# Design review: a minibinder for a rhodanese domain-containing protein

The target was a rhodanese domain-containing protein from Alphaproteobacteria.

Target sequence: MNTLKPIKIKAIDAFDFLSKKVNSHLIDTRSDVEWKTTGIPDLSSINKEANLIKWGPVLDQTFFEQYKKFLLNSFNQKDSLFFICRSGSRSLMAAKFAIVFGFEHCFNIYDGFDNENNQNWKKNLPVKII

Starting binder sequence: SSDEERLEFLIAVLENLLEEAEEDIEEIEDPDELQYAEAYIALARFLLAELRELAKKVDDPELKERFKEAVEKLKSLIEELEEKMEQ

Computed backbone of the complex, before any changes:
């Protein structure tokens, strides 16, 4: 029985999982301003690309229908989905909705991309500027 | 059937969501955290719409009763959250 609780994971462990499992994907739920100013996760060394899905600021029915459609068209429900934002809260909500849509393996990267209080993606893992 | 399995799964997800949301709503003291409450309402409304359509396709009285009870609890939770948003 799935619960509405994504698995908590550190960015370093998520990157290791992504490098070892073909059917695993990274979803960055930050804003386009954040992507441009601080960069995005660089998965080129493991032949993947981060999926950039702005979470918010308007969270209405149309947004969730489009988000659901994107996920189901892009990934298999048995794939592992890793969600990241700056500090873990937007990505947690995004991961919870993926569970509602039937995704069986949803992870929240709780130490985030660049939250300065954490060991985070930017401090420890590849980043690229777009 | 796959519809029955999906309905039971989504009802269980709704039941867990309602428990978590109820706890969070009772503990909301920071105005900035109201955005999470709004997201809970949006998720609940989205899930309820899906459940209503699935319930029409399934003939299982026990699942239908669980669904009815979850819908009533969701409505009560939405009212509680709206009252907090007005304070």
């Amino acid at each position: 029985m799935n619960t509405l609780k994504p698995i908590k994971i550190k960015a370093i462990d998520a990157f290791d999982f992504l490098s070892k499992k073909v059917n695993s994907h990274l979803i960055d739920t930050r804003s386009d301003v954040e992507w441009k100013t601080t960069g995005i996760p660089d998965l080129s060394s493991i032949n993947k690309e981060a999926n950039l899905i702005k979470w918010g600021p308007v969270l209405d029915q149309t947004f969730f229908e489009q988000y659901k459609k994107f996920l189901l068209n892009s990934f298999n429900q048995k794939d592992s989905l890793f969600f990241i934002c700056r500090s873990g809260s937007r990505s947690l909500m995004a991961a919870k909705f993926a569970i509602v849509f039937g995704f069986e393996h949803c992870f929240n990267i709780y130490d985030g991309f660049d939250n300065e209080n954490n060991q985070n993606w930017k401090k420890n893992l590849p980043v690229k500027i777009i | 059937s796959s519809d029955e399995e999906r309905l039971e799964f989504l009802i269980a997800v709704l039941e867990n969501l309602l428990e978590e949301a109820e706890e969070d709503i009772e503990e909301i003291e920071d105005p900035d955290e109201l955005q999470y409450a709004e997201a809970y309402i949006a998720l609940a409304r989205f899930l309820l719409a899906e459940l209503r359509e699935l319930a029409k396709k399934v003939d299982d009285p026990e699942l239908k009763e669980r669904f009815k009870e979850a819908v009533e609890k969701l409505k009560s939770l939405i009212e509680e959250l709206e009252e907090k948003m007005e304070q």

All structures and binding effects described here were computed, and none was measured.

## Helix 2 and the target's hydrophobic patch

The first candidate was A12→G + E50→K. Binder A12 had rested on target M1, and binder E50 had formed a salt bridge with target K68. The pair underperformed the starting design in silico, and no reliable bound structure emerged. Lysine may have been repelled by K68, and glycine may have loosened helix 1, but neither swap was tested alone.

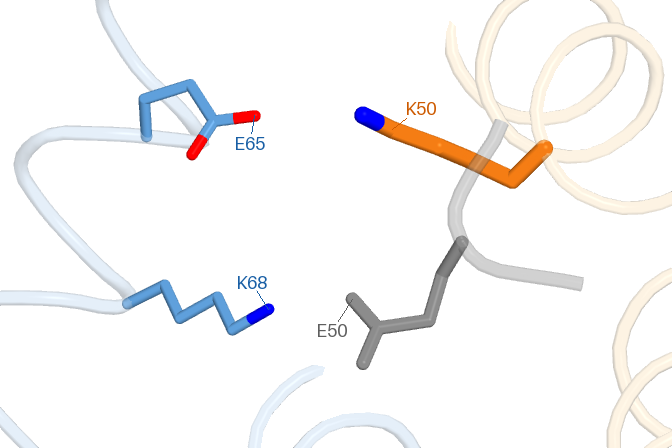
Binder swap E50→K near target E65 and K68, with the old side chain gray, the new one orange and target residues blue. Throughout, dashed lines are the polar contacts of just the one model drawn; a bond that most other predictions lack is treated as absent in the text.

A39→T + F46→M changed binder helix 2, where A39 had touched target M93 and F46 had lain against target F64, K68 and F101. This combination was predicted to diminish binding. Its placement on the target was uncertain. Adding a hydroxyl beside a nonpolar surface and removing an aromatic ring were both plausible costs.

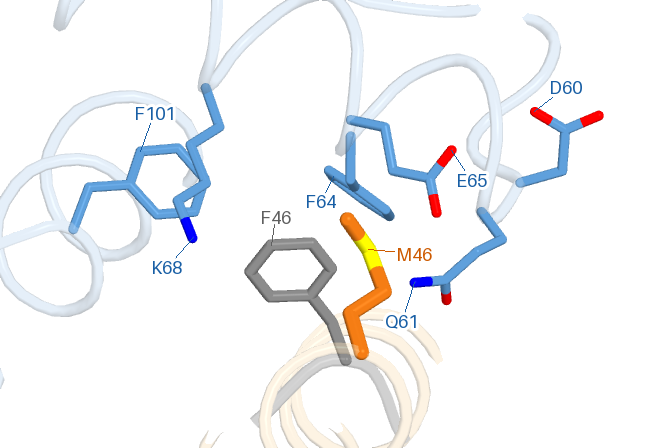
Binder swap F46→M, laid onto the earlier design's pose, with target Q61, F64, E65, K68 and F101.

L47→A shortened a binder side chain that had packed against target V100. The modelled interface improved, and this candidate became the incumbent. Alanine still reached V100, while binder F9 gained contact with target T3 and binder L43 with target K96. The smaller residue may have let the helices settle closer to the target.

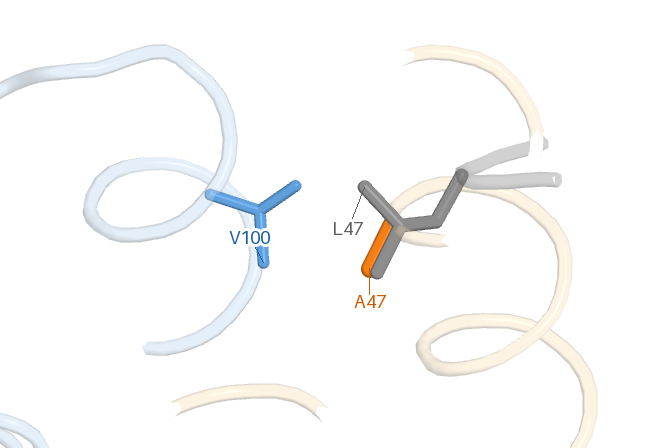
Binder swap L47→A beside target V100.

In the incumbent, binder F46 sat among target Q61, F64, E65, F97 and F101. With F46→Y, the candidate underperformed in silico. Tyrosine kept F64, E65 and F101 and hydrogen-bonded to target K68, but lost Q61 and F97. The new bond apparently did not repay the poorer seating of the ring.

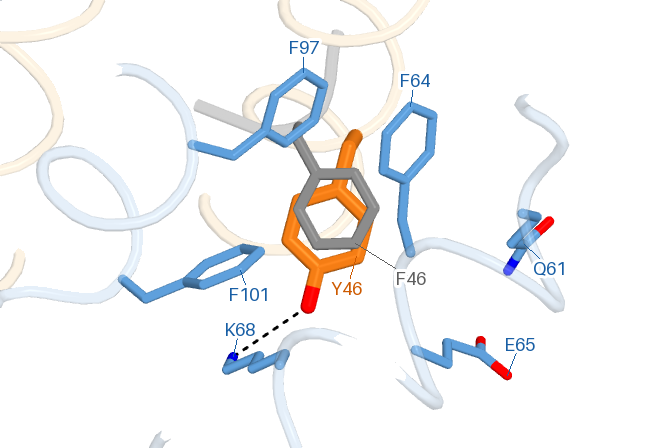
Binder swap F46→Y among target Q61, F64, E65, K68, F97 and F101.

## Helix 1 and the neighbouring aromatic site

L10→E put a charge on binder helix 1, where leucine had only grazed target V100. The swap was predicted to be severely damaging, and the model could not place the binder with confidence. So light a contact hardly explained the loss. Leucine may have supported the binder's own core, or the carboxylate may have been poorly accommodated near V100.

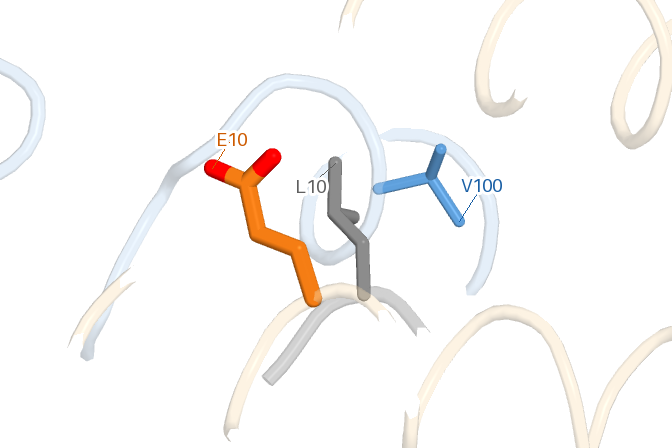
Binder swap L10→E near target V100.

Binder N16 had lain against target K5 before the swap N16→V. Predicted binding fell sharply, and no dependable complex was obtained. Valine lacks asparagine's polar amide and branches close to the backbone, so it may have fitted poorly beside the lysine.

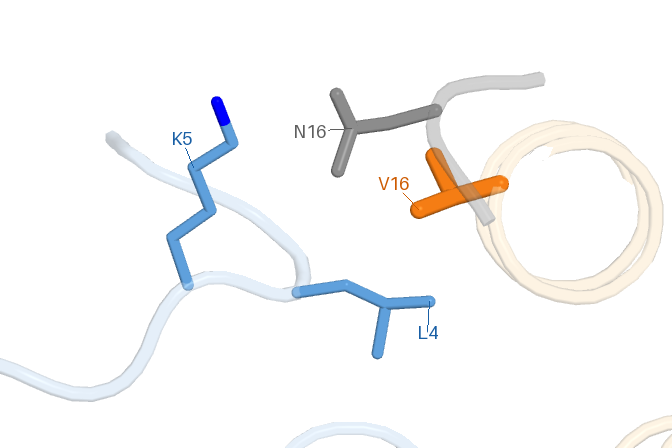
Binder swap N16→V beside target L4 and K5.

F46→M was then tried alone, replacing the binder ring that touched target Q61, F64, E65, F97 and F101. It underperformed the incumbent in silico. The binding arrangement was unresolved, though a flexible methionine might be expected to fill this aromatic site less fully than a flat ring.

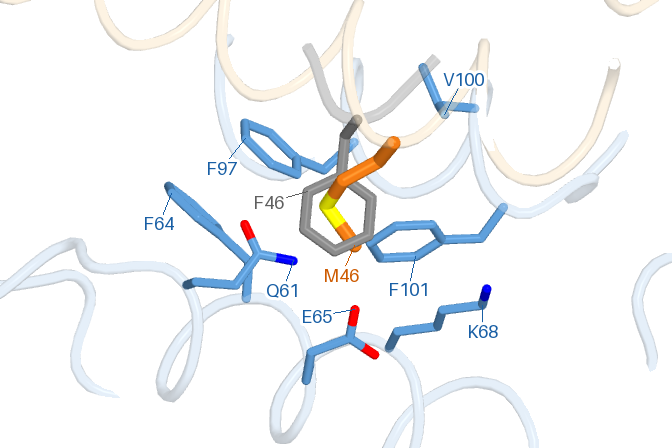
Binder swap F46→M with target Q61, F64, E65, K68, F97 and F101.

E20→Q neutralized a binder glutamate that had formed salt bridges with target K5 and K96. A large loss of binding was predicted, with no trustworthy pose to inspect. Because glutamine is close to glutamate in size and shape, the result suggested that the negative charge itself mattered.

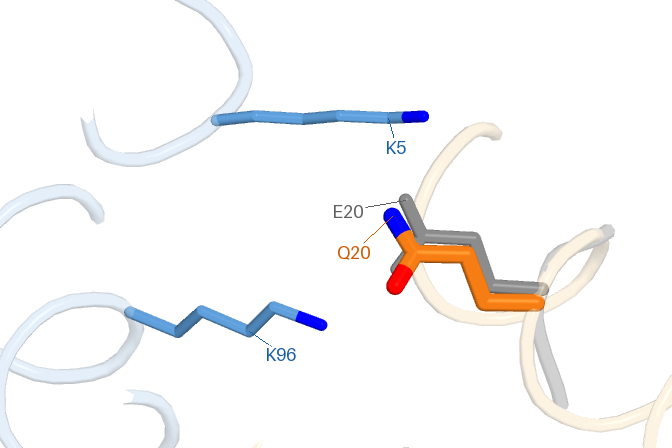
Binder swap E20→Q, laid onto the earlier design's pose, with target K5 and K96.

## Around target F64, F97 and K96

A42→I enlarged a residue on binder helix 2 that had touched only target F64. The modelled interface improved greatly, and the swap was carried forward in a new incumbent. Isoleucine reached target D60, Q61, F64 and F97. Binder Y36 also gained contact with target M93 and binder A39 with F64, although binder Y40 lost its hydrogen bond to target K96. The larger hydrophobic side chain probably filled space that alanine had left empty.

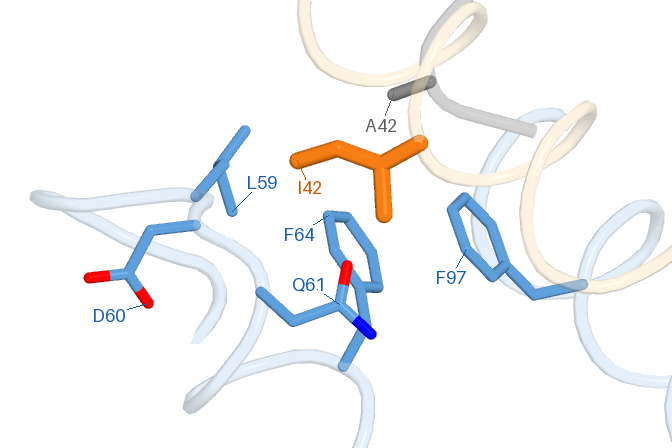
Binder swap A42→I among target L59, D60, Q61, F64 and F97.

On this background, binder F46 contacted target Q61, F64, E65, K68, F97 and F101, and F46→M was tested again. The swap was predicted to diminish binding. Methionine held all those partners except Q61. Binder V13 and A47 picked up target I99 and V100, respectively, but binder R6 lost a hydrogen bond to the V100 backbone. The ring's broader coverage probably remained useful.

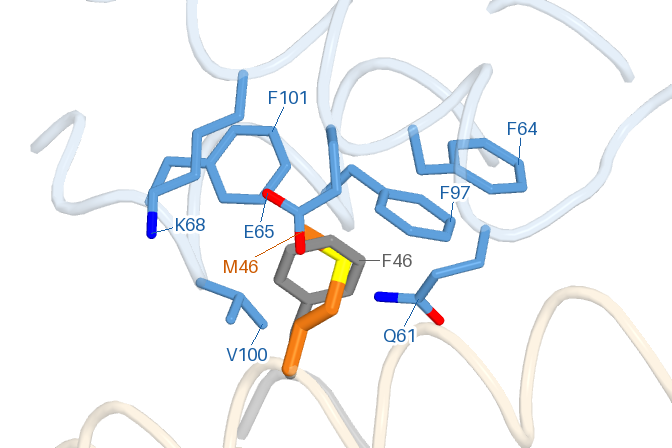
Binder swap F46→M with target Q61, F64, E65, K68, F97 and F101.

E20→V replaced the binder glutamate that, in this incumbent, paired with target K96. The modelled interface deteriorated markedly. Valine scarcely reached K96, and binder Y40 lost its contact with target M93. As with glutamine, the missing charge was the likely cause.

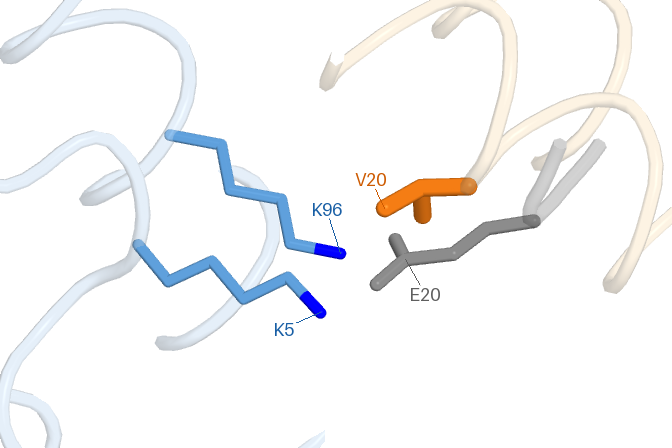
Binder swap E20→V near target K5 and K96.

The next candidate combined S1→M + F46→M. Binder S1 had no stable contact with the target, whereas F46 spanned the site from target Q61 to F101. Together the swaps underperformed in silico. Binder M1 merely brushed target N2, M46 retained only target F97 and F101, and binder V13 gained target I99. F46→M alone had already fallen short on this incumbent, so there was no clear effect to assign to S1→M.

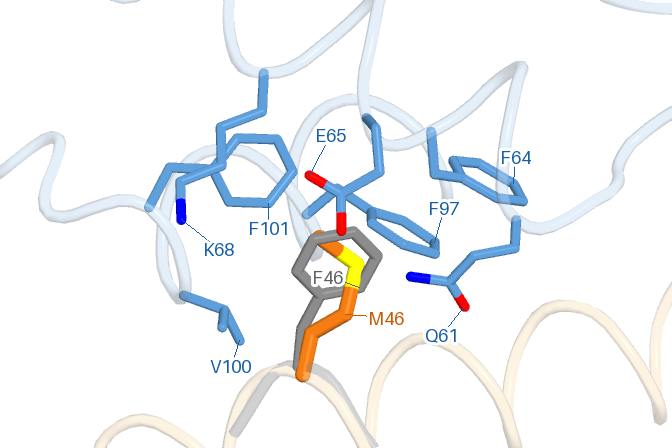
Binder swap F46→M with target F64, F97, F101 and their neighbours.

## Outlying binder positions and the surface at target M93

K73→E reversed a charge on binder helix 3, at a position with no persistent target contact. It was predicted to be highly damaging. Glutamate made no steady contact either, yet binder F9 lost target T3 and I99, and binder A39 lost target F64. Direct contacts did not explain this; an effect on the binder's fold or overall charge was possible.

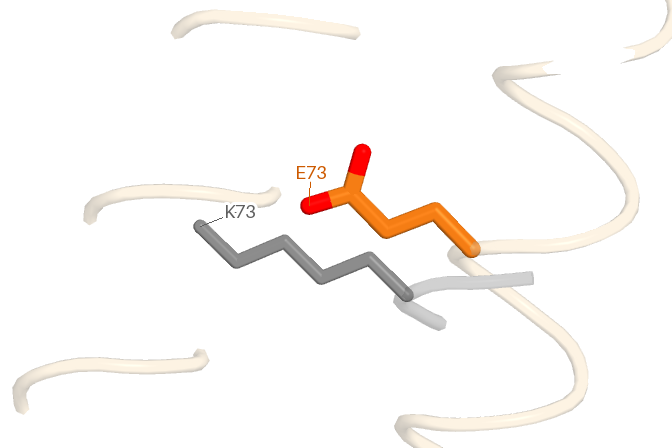
Binder swap K73→E, with no target residue close enough to be drawn.

In D24→V + A39→I, binder D24 had made no steady target contact, while binder A39 had touched target F64 and M93. The pair was predicted to boost binding, and both swaps entered the incumbent. V24 stayed clear of the target, but I39 packed against target L59, F64, M93 and F97. Binder N16 and A47 gained target K5 and V100, respectively. Binder Y40 traded packing on target K96 for a hydrogen bond, and binder I42 lost target Q61. Fuller hydrophobic packing at position 39 was a plausible reason, although neither swap was isolated.

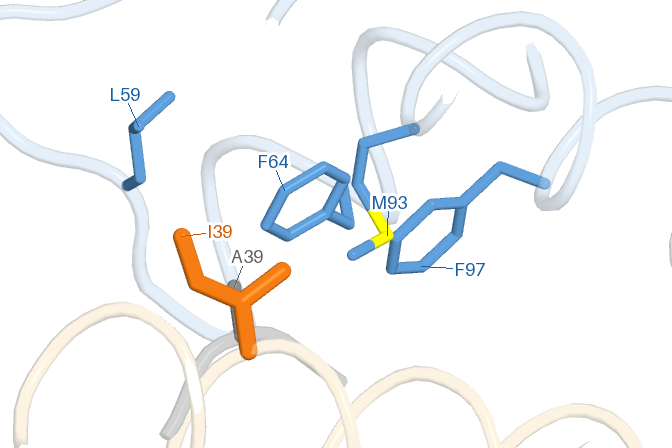
Binder swap A39→I among target L59, F64, M93 and F97.

## The target's N-terminal loop and the F46 site

N16→R placed a long, positive side chain where binder N16 had lain against target K5. This candidate underperformed the incumbent by a wide margin in silico. Arginine only skimmed target L4. Binder L17 gained L4, but binder F9 and A12 lost it, and the salt bridge from binder E20 to K5 disappeared. Repulsion may have displaced the target's loop. Since uncharged valine had also fared badly, asparagine's compact polar shape probably mattered too.

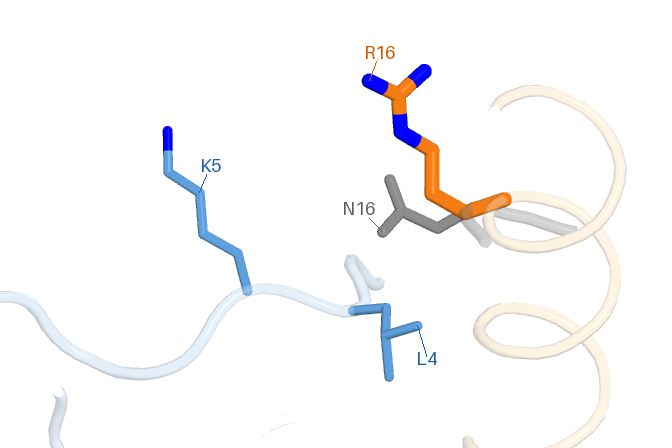
Binder swap N16→R beside target L4 and K5.

F46→M was revisited with both new isoleucines in place and binder F46 still touching target Q61, F64, E65, K68, F97 and F101. Here it was predicted to be tolerated, with no clear gain, and the incumbent kept phenylalanine. Methionine again lost only Q61. Binder E50 gained a salt bridge with target K68, while binder N16 lost target K5. The extra packing from I39 may have made the ring less critical.

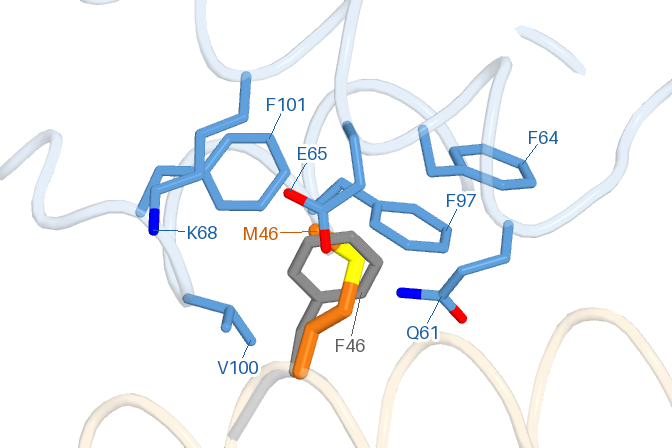
Binder swap F46→M with target Q61, F64, E65, K68, F97 and F101.

Binder A12, which rested on target L4, was enlarged by A12→I. The modelled interface deteriorated badly. Isoleucine found no lasting target contact, binder F9 lost L4, and binder N16 and E20 both lost target K5. Binder L17 gained L4 and binder I42 regained target Q61. The added bulk probably pushed the loop out of its close fit against helix 1.

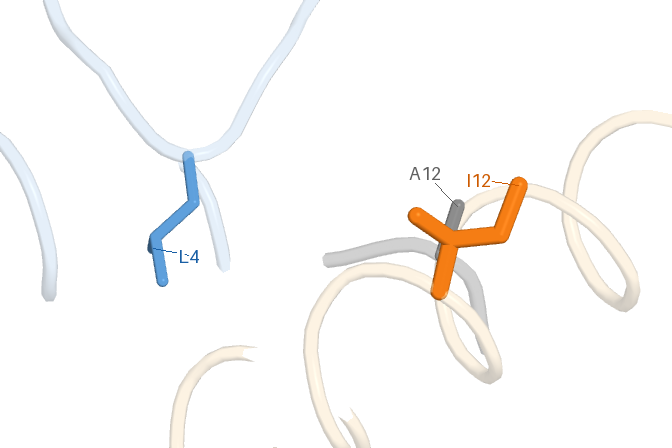
Binder swap A12→I beside target L4.

L18→I + F46→M paired a binder leucine that had no steady target contact with the ring seated among target F64, F97, F101 and their neighbours. The combination was predicted to diminish binding steeply. I18 remained off the target, M46 lost target Q61, and binder E50 paired with target K68, while binder N16 and E20 lost target K5. F46→M alone had been neutral on this incumbent, which implicated L18→I or its combination with methionine. The branched isoleucine may have disturbed helix 1 from within the binder.

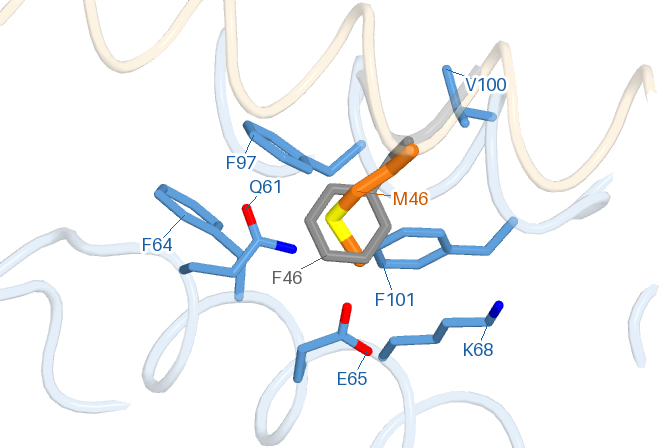
Binder swap F46→M with target F64, K68, F97, F101 and their neighbours.

## The resulting design

The best design carried D24→V + A39→I + A42→I + L47→A. It far outperformed the starting binder in silico, and its interface was modelled with confidence.

Final binder sequence: SSDEERLEFLIAVLENLLEEAEEVIEEIEDPDELQYAEIYIILARFALAELRELAKKVDDPELKERFKEAVEKLKSLIEELEEKMEQ

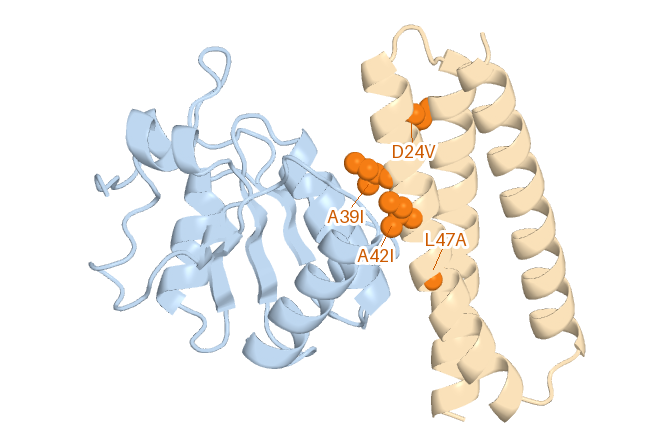
The whole final complex, with the target pale blue, the binder pale orange and the side chains that differ from the start as orange spheres.

## What this target wanted from a binder

The predictions favored broad hydrophobic coverage of target F64, M93, F97 and F101 by binder helix 2. Isoleucine at binder position 42 gave the clearest gain, and isoleucine at 39 extended the packing to target L59, though it was tested only alongside V24. Phenylalanine was the safest choice at 46: tyrosine fell short, and methionine at best matched it. Alanine was preferred to leucine at 47, facing target V100. Binder Y36, Y40 and L43 completed this face around target M93, K96, F97 and V100, but were never varied.

On helix 1, the predictions favored a close fit to the target's N-terminal loop. Binder F9 and V13 packed on target L4 and I99, with a small alanine at 12 against L4, asparagine at 16 against target K5, and a negative glutamate at 20 bridging K5 and K96.

The computed results argued against bulk at binder position 12, valine or arginine at 16, loss of the charge at 20, and glutamate at 10. They also favored retaining binder K73 and probably L18, even though neither made steady contact with the target.